# Nanobody design against a FeoA domain protein

The target was a FeoA domain protein from Eubacteriales: MRLSELERGRKARIVCLELEQTIVKRLMALGVIPGSPIEWIGSGPLKDPQIYRVRGCQFALRFEEAQRIRVEEMREGLCARLR

The starting nanobody, numbered sequentially: QVQLQESGGGLVQAGGSLRLSCAASGGTSSIQGMAWFRQAPGKAREFAAGIWIVLGTTDYEDSVKGRFTISRDNAKNTMYLQMNSLKPEDTAVYYCAAMTTVNVNPLSRQDDYKYWGKGTQVTVSS

Predicted structure:
Amino acid sequence: MRLSELERGRKARIVCLELEQTIVKRLMALGVIPGSPIEWIGSGPLKDPQIYRVRGCQFALRFEEAQRIRVEEMREGLCARLR
Amino acid sequence: QVQLQESGGGLVQAGGSLRLSCAASGGTSSIQGMAWFRQAPGKAREFAAGIWIVLGTTDYEDSVKGRFTISRDNAKNTMYLQMNSLKPEDTAVYYCAAMTTVNVNPLSRQDDYKYWGKGTQVTVSS
Repeated sequence: MRLSELERGRKARIVCLELEQTIVKRLMALGVIPGSPIEWIGSGPLKDPQIYRVRGCQFALRFEEAQRIRVEEMREGLCARLR
Repeated sequence: QVQLQESGGGLVQAGGSLRLSCAASGGTSSIQGMAWFRQAPGKAREFAAGIWIVLGTTDYEDSVKGRFTISRDNAKNTMYLQMNSLKPEDTAVYYCAAMTTVNVNPLSRQDDYKYWGKGTQVTVSS
């Protein structure tokens, strides 16, 4: 699923980032990398920006940026390579 | 759209060295990973070496580890493969490849690469 589809109360794990290098570099500096858990916190009035949290750090993404991040809901055994 | 152009292939004696180059052009700011794959006559294409662009971390096939070094010049959008102590078994067409995603899969996963060069021949004579 896309990160932009993640709703309140659902936790997900980042699977894939497909964004410009500069945005990926910023996200990686915040610990937003494949395998990281992520949760939705809220959004602005027109669903933009989207507010997320990773490991206690909140950050904002444009809706279109959140559409370019793939996630999977956190479940046991789904991705053995991630740890 | 990304275009990749390999250069630096050729004929070399066993024990020799070559340096391959891969120049990237077009939408290069979307590239997240680059790699060299090689295909020997009659064999499947296999991973040789790769690099993650943002973090700069590298990975190598076991058979080339310690002999090949991948590097990148960000200013020139060019990736290099320094190949030392070449063996006849290294004879292959070497392909440059690029992906636009960062994911949990290793750099060696061919299906993750969206853009491919035409390849450059490396021939190592005994």

All structures and binding outcomes here were computed, and none was measured.

## Design 1

The nanobody received two mutations, S to Q at position 30 in CDR1 and L to S at position 55 in CDR2. S30 had grazed target L19 and E20, while L55 had rested against target M28.

Predicted binding was reduced, and no reliable pose emerged. Serine may have been too small and polar to cover the methionine.

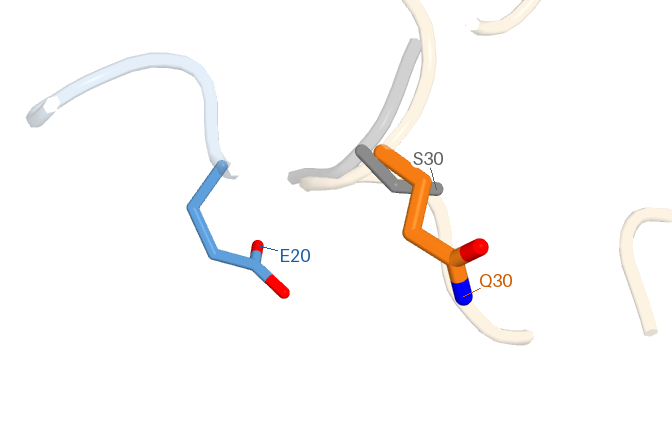
S to Q at position 30 near target E20, with the old side chain gray, the new one orange and the target blue. Here and below, any dashes link polar atoms that lie close in one sampled model; a bond that most other predictions lack is treated as absent in the text.

## Design 2

The mutations were V to P at position 54 in CDR2 and T to I at position 101 in CDR3. V54 had nestled among target Q21, V24, K25 and M28; T101 had touched target C16 and E18.

The design came out far behind in the prediction, without a dependable pose. Proline restricts the backbone and may have distorted a loop that met the target's helix.

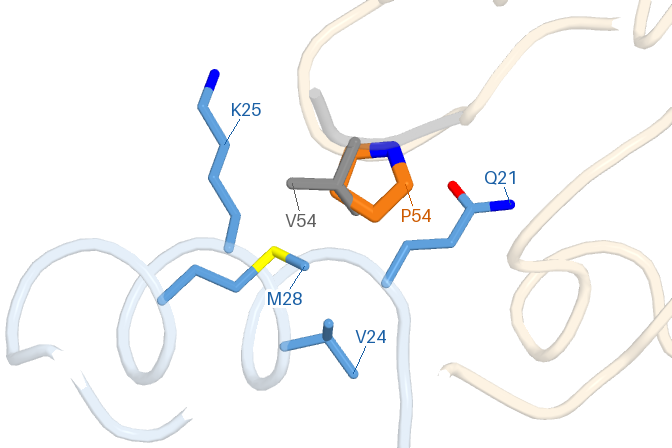
V to P at position 54, with target Q21, V24, K25 and M28.

## Design 3

This design changed Q to L at position 32 in CDR1 and I to S at position 53. Q32 had hydrogen-bonded to the backbone of target L19 and touched V24; I53 had leaned on target Q21.

Predicted binding was sharply reduced, leaving the pose uncertain. Leucine's side chain cannot hydrogen-bond, and serine offers little packing surface, so either could have contributed.

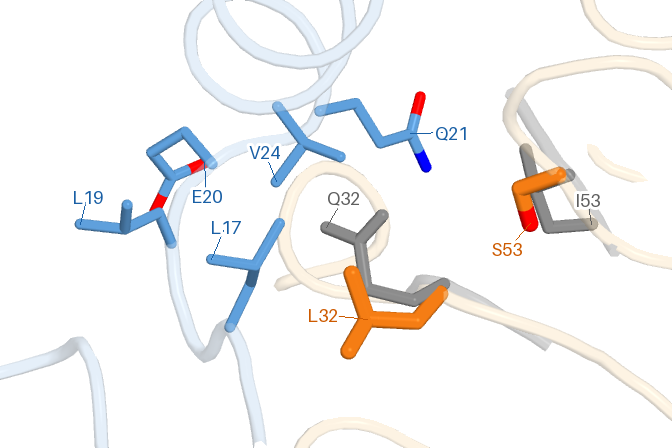
Q to L at position 32 and I to S at position 53, with target L19, Q21 and V24.

## Design 4

CDR1 gained two charges, S to D at position 30 and Q to K at position 32. S30 had brushed target L19 and E20, and Q32 had bonded to the L19 backbone.

The prediction put this design far behind and offered no trustworthy pose. Aspartate might have repelled target E20, while lysine may have poorly imitated glutamine's neutral amide.

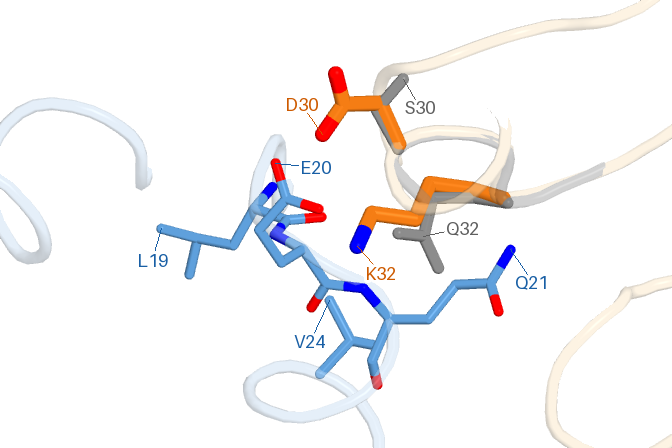
S to D at position 30 and Q to K at position 32, with target L19, E20 and V24.

## Design 5

CDR3 was changed from T to Y at position 101 and V to L at position 102. T101 had touched target C16 and E18. V102 had paired backbones with target L17 and packed against M28 and P34.

Predicted binding was essentially unchanged, so the starting design stayed. Both replacements kept those contacts, and L102 added packing against L17. However, binder T100 lost its hydrogen bond to E18 and binder N103 its packing against C16, perhaps cancelling any gain.

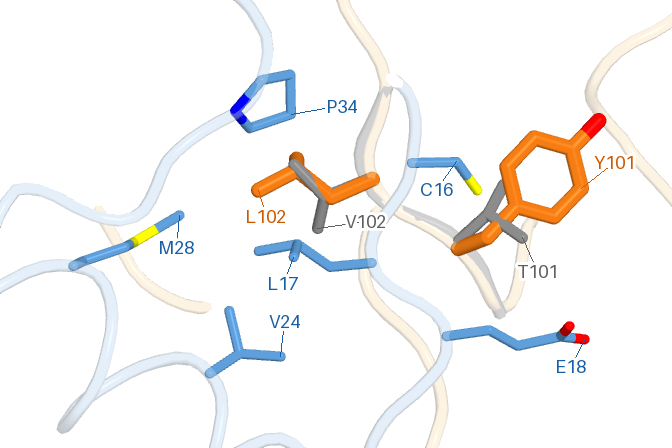
T to Y at position 101 and V to L at position 102, with target L17, E18 and M28.

## Design 6

Next came T to V at position 101 and V to G at position 104, both in CDR3. The old residues had contacted target C16 and E18, and target P34, respectively.

The design came out behind in the prediction. It adopted a different pose, with V101 grazing target Q21 and G104 hydrogen-bonding to the backbone of target L17. Glycine's flexibility may have let the loop rearrange.

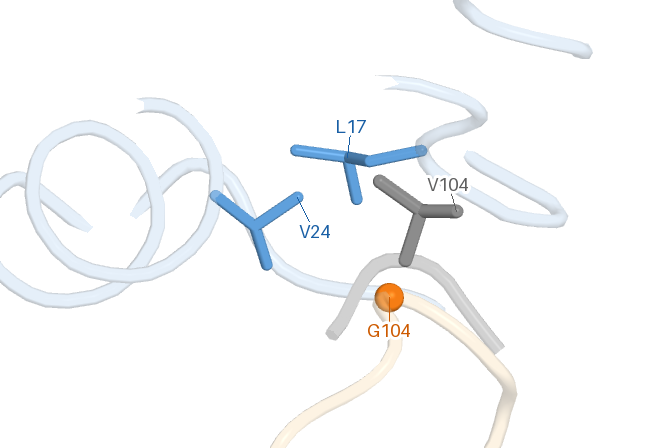
V to G at position 104, with target L17 and V24.

## Design 7

The mutations were S to Y at position 30 and V to S at position 104. S30 had only skimmed target L19 and E20, whereas V104 had packed against target P34.

Predicted binding was improved, making this the best design so far, and both mutations were carried forward. Y30 packed against L19 and E20 and hydrogen-bonded to E20, while S104 only brushed target V15 and P34. Tyrosine's ring and hydroxyl plausibly outweighed the loss of binder S29's bond to E20 and binder N103's packing against C16, though neither mutation was tested alone.

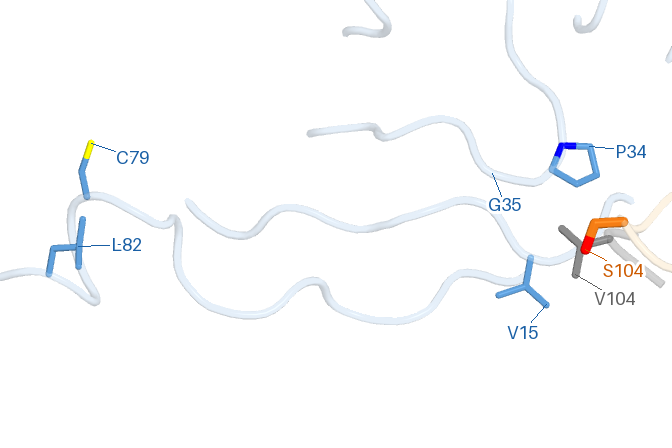
V to S at position 104, with target V15 and P34.

## Design 8

CDR2 received I to R at position 53 and L to V at position 55. These residues had lain against target Q21 and M28, respectively.

Against design 7, predicted binding was greatly reduced. R53 scarcely reached Q21, V55 made no lasting contact, and binder V54 lost target V24. The loop apparently fitted the helix less snugly.

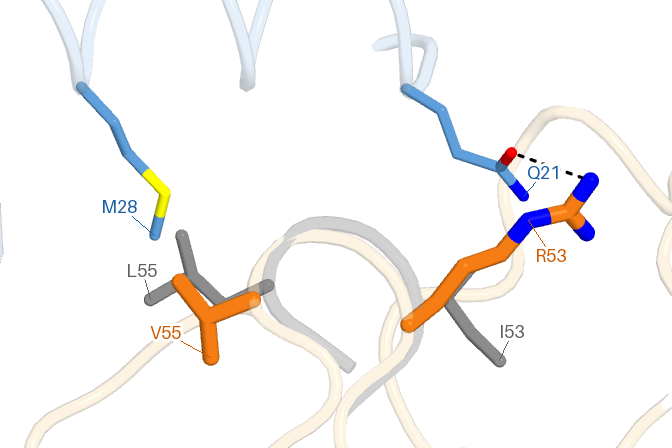
I to R at position 53 and L to V at position 55, with target Q21 and M28.

## Design 9

This design changed Y to N at position 30 and I to S at position 31. Y30 had covered target L19 and E20, bonding to the latter; I31's backbone had hydrogen-bonded to target Q21.

It came out behind in the prediction. S31 preserved the backbone bond, but N30 barely reached its neighbors, suggesting that losing tyrosine was the larger cost.

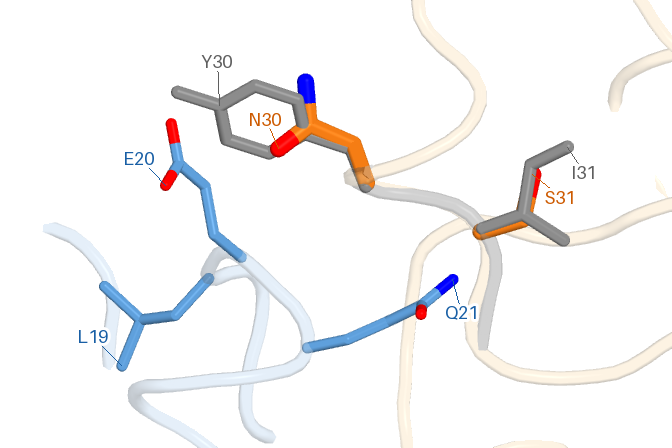
Y to N at position 30 and I to S at position 31, with target L19, E20 and Q21.

## Design 10

The mutations were T to V at position 101 and V to P at position 102. T101 had touched target E18, and V102 had paired backbones with target L17.

Predicted binding was severely reduced, and no convincing pose was found. Proline lacks a backbone NH and could have disrupted the pairing with that strand.

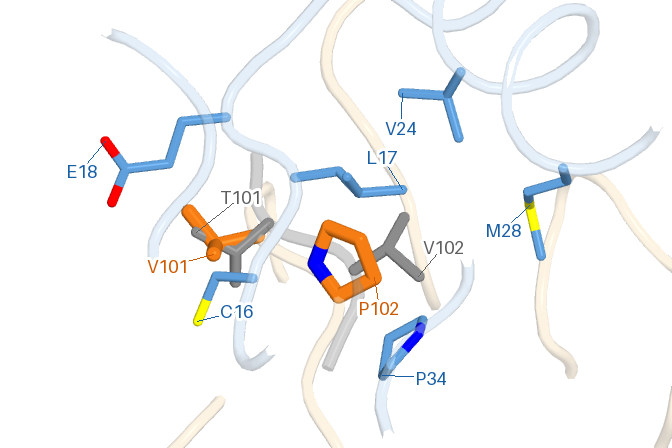
T to V at position 101 and V to P at position 102, with target L17 and E18.

## Design 11

Here the changes were Q to R at position 32 and S to G at position 104. Q32 had engaged target L19 and V24; S104 had grazed target V15 and P34.

The design fell far behind in the prediction, with its pose unresolved. Arginine may have been too long for glutamine's site, and glycine may have loosened CDR3.

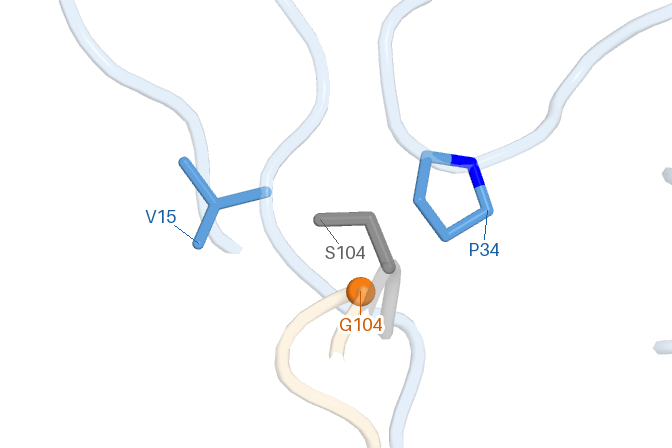
S to G at position 104, with target V15 and P34.

## Design 12

This design combined W to R at position 52 in CDR2 with T to V at position 101. W52 had made no consistent target contact, and T101 had rested on target E18.

It came out ahead in the prediction and became the best design so far, with both mutations retained. R52 likewise made no consistent contact, and V101 still touched E18. Binder T100 gained packing against E18, and binder V102 against target L17 and V24. CDR3 seemingly settled closer, but the contacts did not reveal which mutation was responsible.

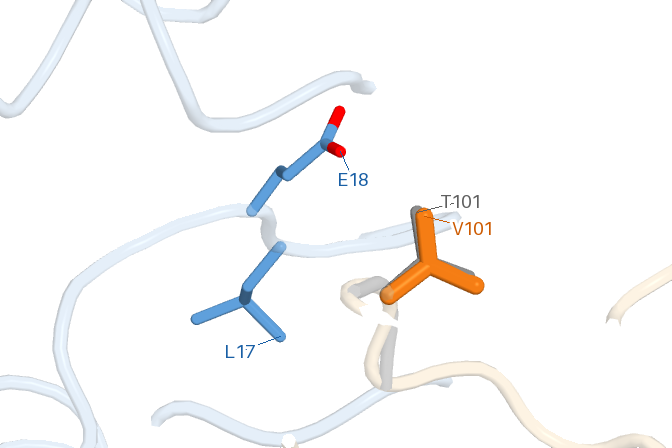
T to V at position 101, with target L17 and E18.

## Design 13

The mutations were Y to A at position 30 and V to F at position 101. Y30 had engaged target L19 and E20, and V101 target E18.

Relative to design 12, predicted binding was reduced. A30 barely touched the target. F101 reached C16 as well as E18, but the packing recently gained by binder T100 and V102 disappeared. Binder S29's restored bond to E20 and binder Q32's new contact with Q21 apparently could not compensate.

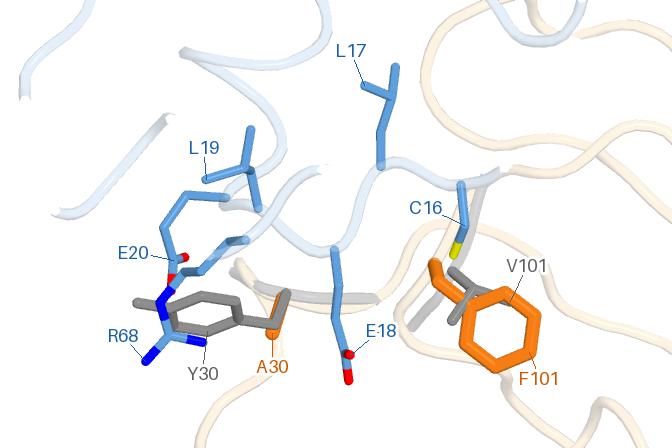
Y to A at position 30 and V to F at position 101, with target E18, L19 and E20.

## Design 14

Two conservative mutations followed, L to V at position 55 and N to Q at position 103 in CDR3. L55 had contacted target M28; N103 had skimmed target V15, C16 and P34.

The prediction placed this design behind. Both replacements kept their contacts, yet binder Q32 lost packing against V24 and binder T100 against E18. The shorter valine may have subtly altered the fit.

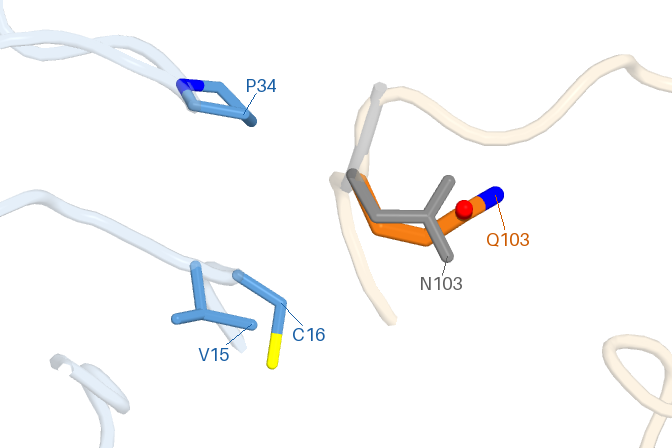
N to Q at position 103, with target V15, C16 and P34.

## Design 15

This design changed I to A at position 53 and S to D at position 104. I53 had packed against target Q21, and S104 had brushed target P34.

Predicted binding was strongly reduced. The pose shifted, neither replacement held a contact, and binder Q32 lost target V24. Alanine probably removed support for CDR2, though aspartate could also have contributed.

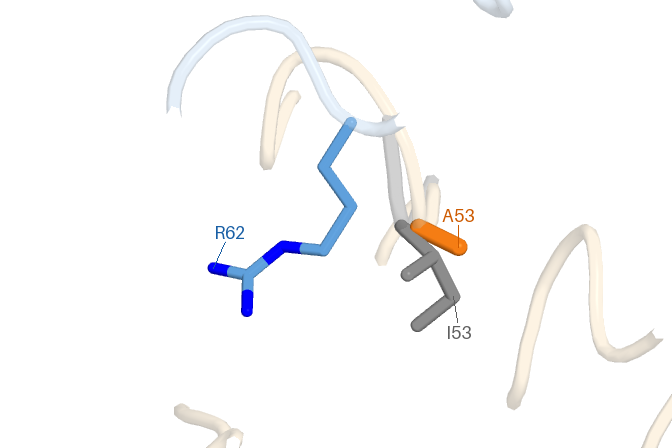
I to A at position 53, with target R62.

## Design 16

CDR1 received S to Q at position 29 and I to L at position 31. Both old residues had hydrogen-bonded to target Q21 through their backbones.

Predicted binding was about the same, and design 12 stayed. Both bonds survived, and Q29 added packing against target E20. These positions probably tolerated substitution because their bonds required no particular side chain.

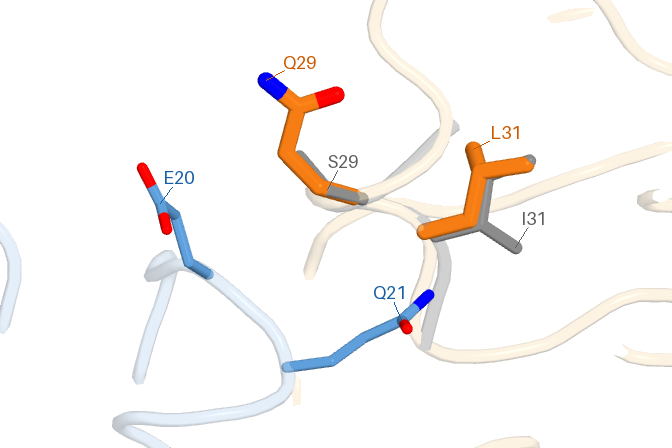
S to Q at position 29 and I to L at position 31, with target E20 and Q21.

## Design 17

The mutations were V to E at position 54 and N to V at position 103. V54 had sat among target Q21, V24, K25 and M28, while N103 had grazed target V15, C16 and P34.

The design came out far behind in the prediction and lacked a credible pose. Despite the nearby K25, burying a charge against V24 and M28 was probably costly.

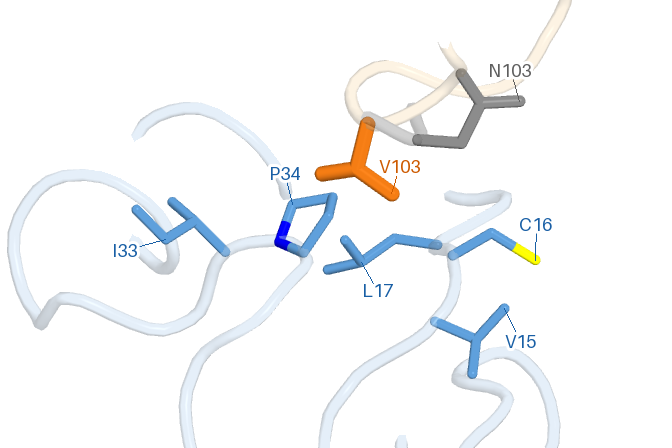
N to V at position 103, with target V15, C16 and P34.

## Design 18

This design changed I to T at position 53 and T to I at position 100 in CDR3. I53 had touched target Q21; T100 had packed against and hydrogen-bonded to target E18.

Predicted binding was reduced. Both replacements still packed against their partners, but the E18 bond vanished and binder Q32 lost target V24. Losing threonine's hydroxyl and shrinking position 53 may both have mattered.

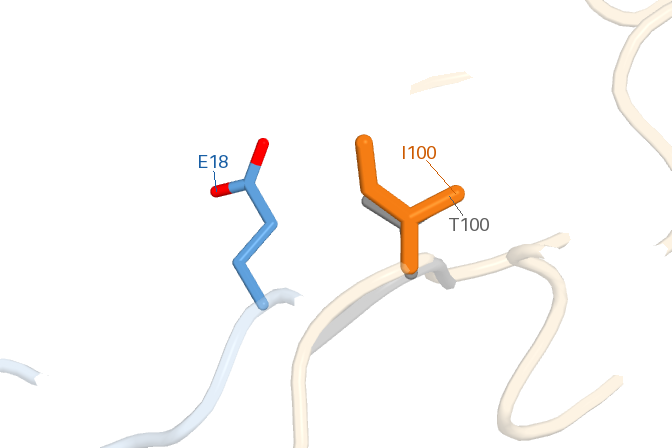
T to I at position 100, with target E18.

## What the predictions favor

Design 12 was best overall, carrying Y30, R52, V101 and S104. It had a confidently modelled interface and came out far ahead of the start in the prediction.

Its sequence: QVQLQESGGGLVQAGGSLRLSCAASGGTSYIQGMAWFRQAPGKAREFAAGIRIVLGTTDYEDSVKGRFTISRDNAKNTMYLQMNSLKPEDTAVYYCAAMTVVNSNPLSRQDDYKYWGKGTQVTVSS

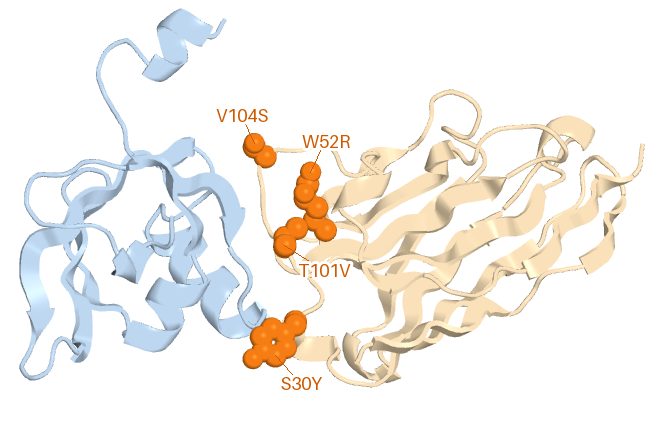
The final complex, with the target pale blue, the nanobody pale orange and the mutated side chains as orange spheres.

Because mutations came in pairs, individual preferences remain inferences. In CDR1, the predictions favor tyrosine at position 30 against target L19 and E20, and glutamine at 32 bonding to the L19 backbone. Positions 28, 29 and 31 hold target Q21 through their backbones, with some side-chain freedom at 29 and 31.

In CDR2, they favor hydrophobic I53, V54 and L55 against the target helix spanning Q21 to M28. In CDR3, they favor threonine at 100 bonding to target E18, valine beside it at 101, and valine or leucine at 102, pairing backbones with target L17 and covering M28 and P34.

They argue against proline at binder positions 54 or 102, replacing Q32, shrinking or charging positions 53 to 55, and glycine at 104.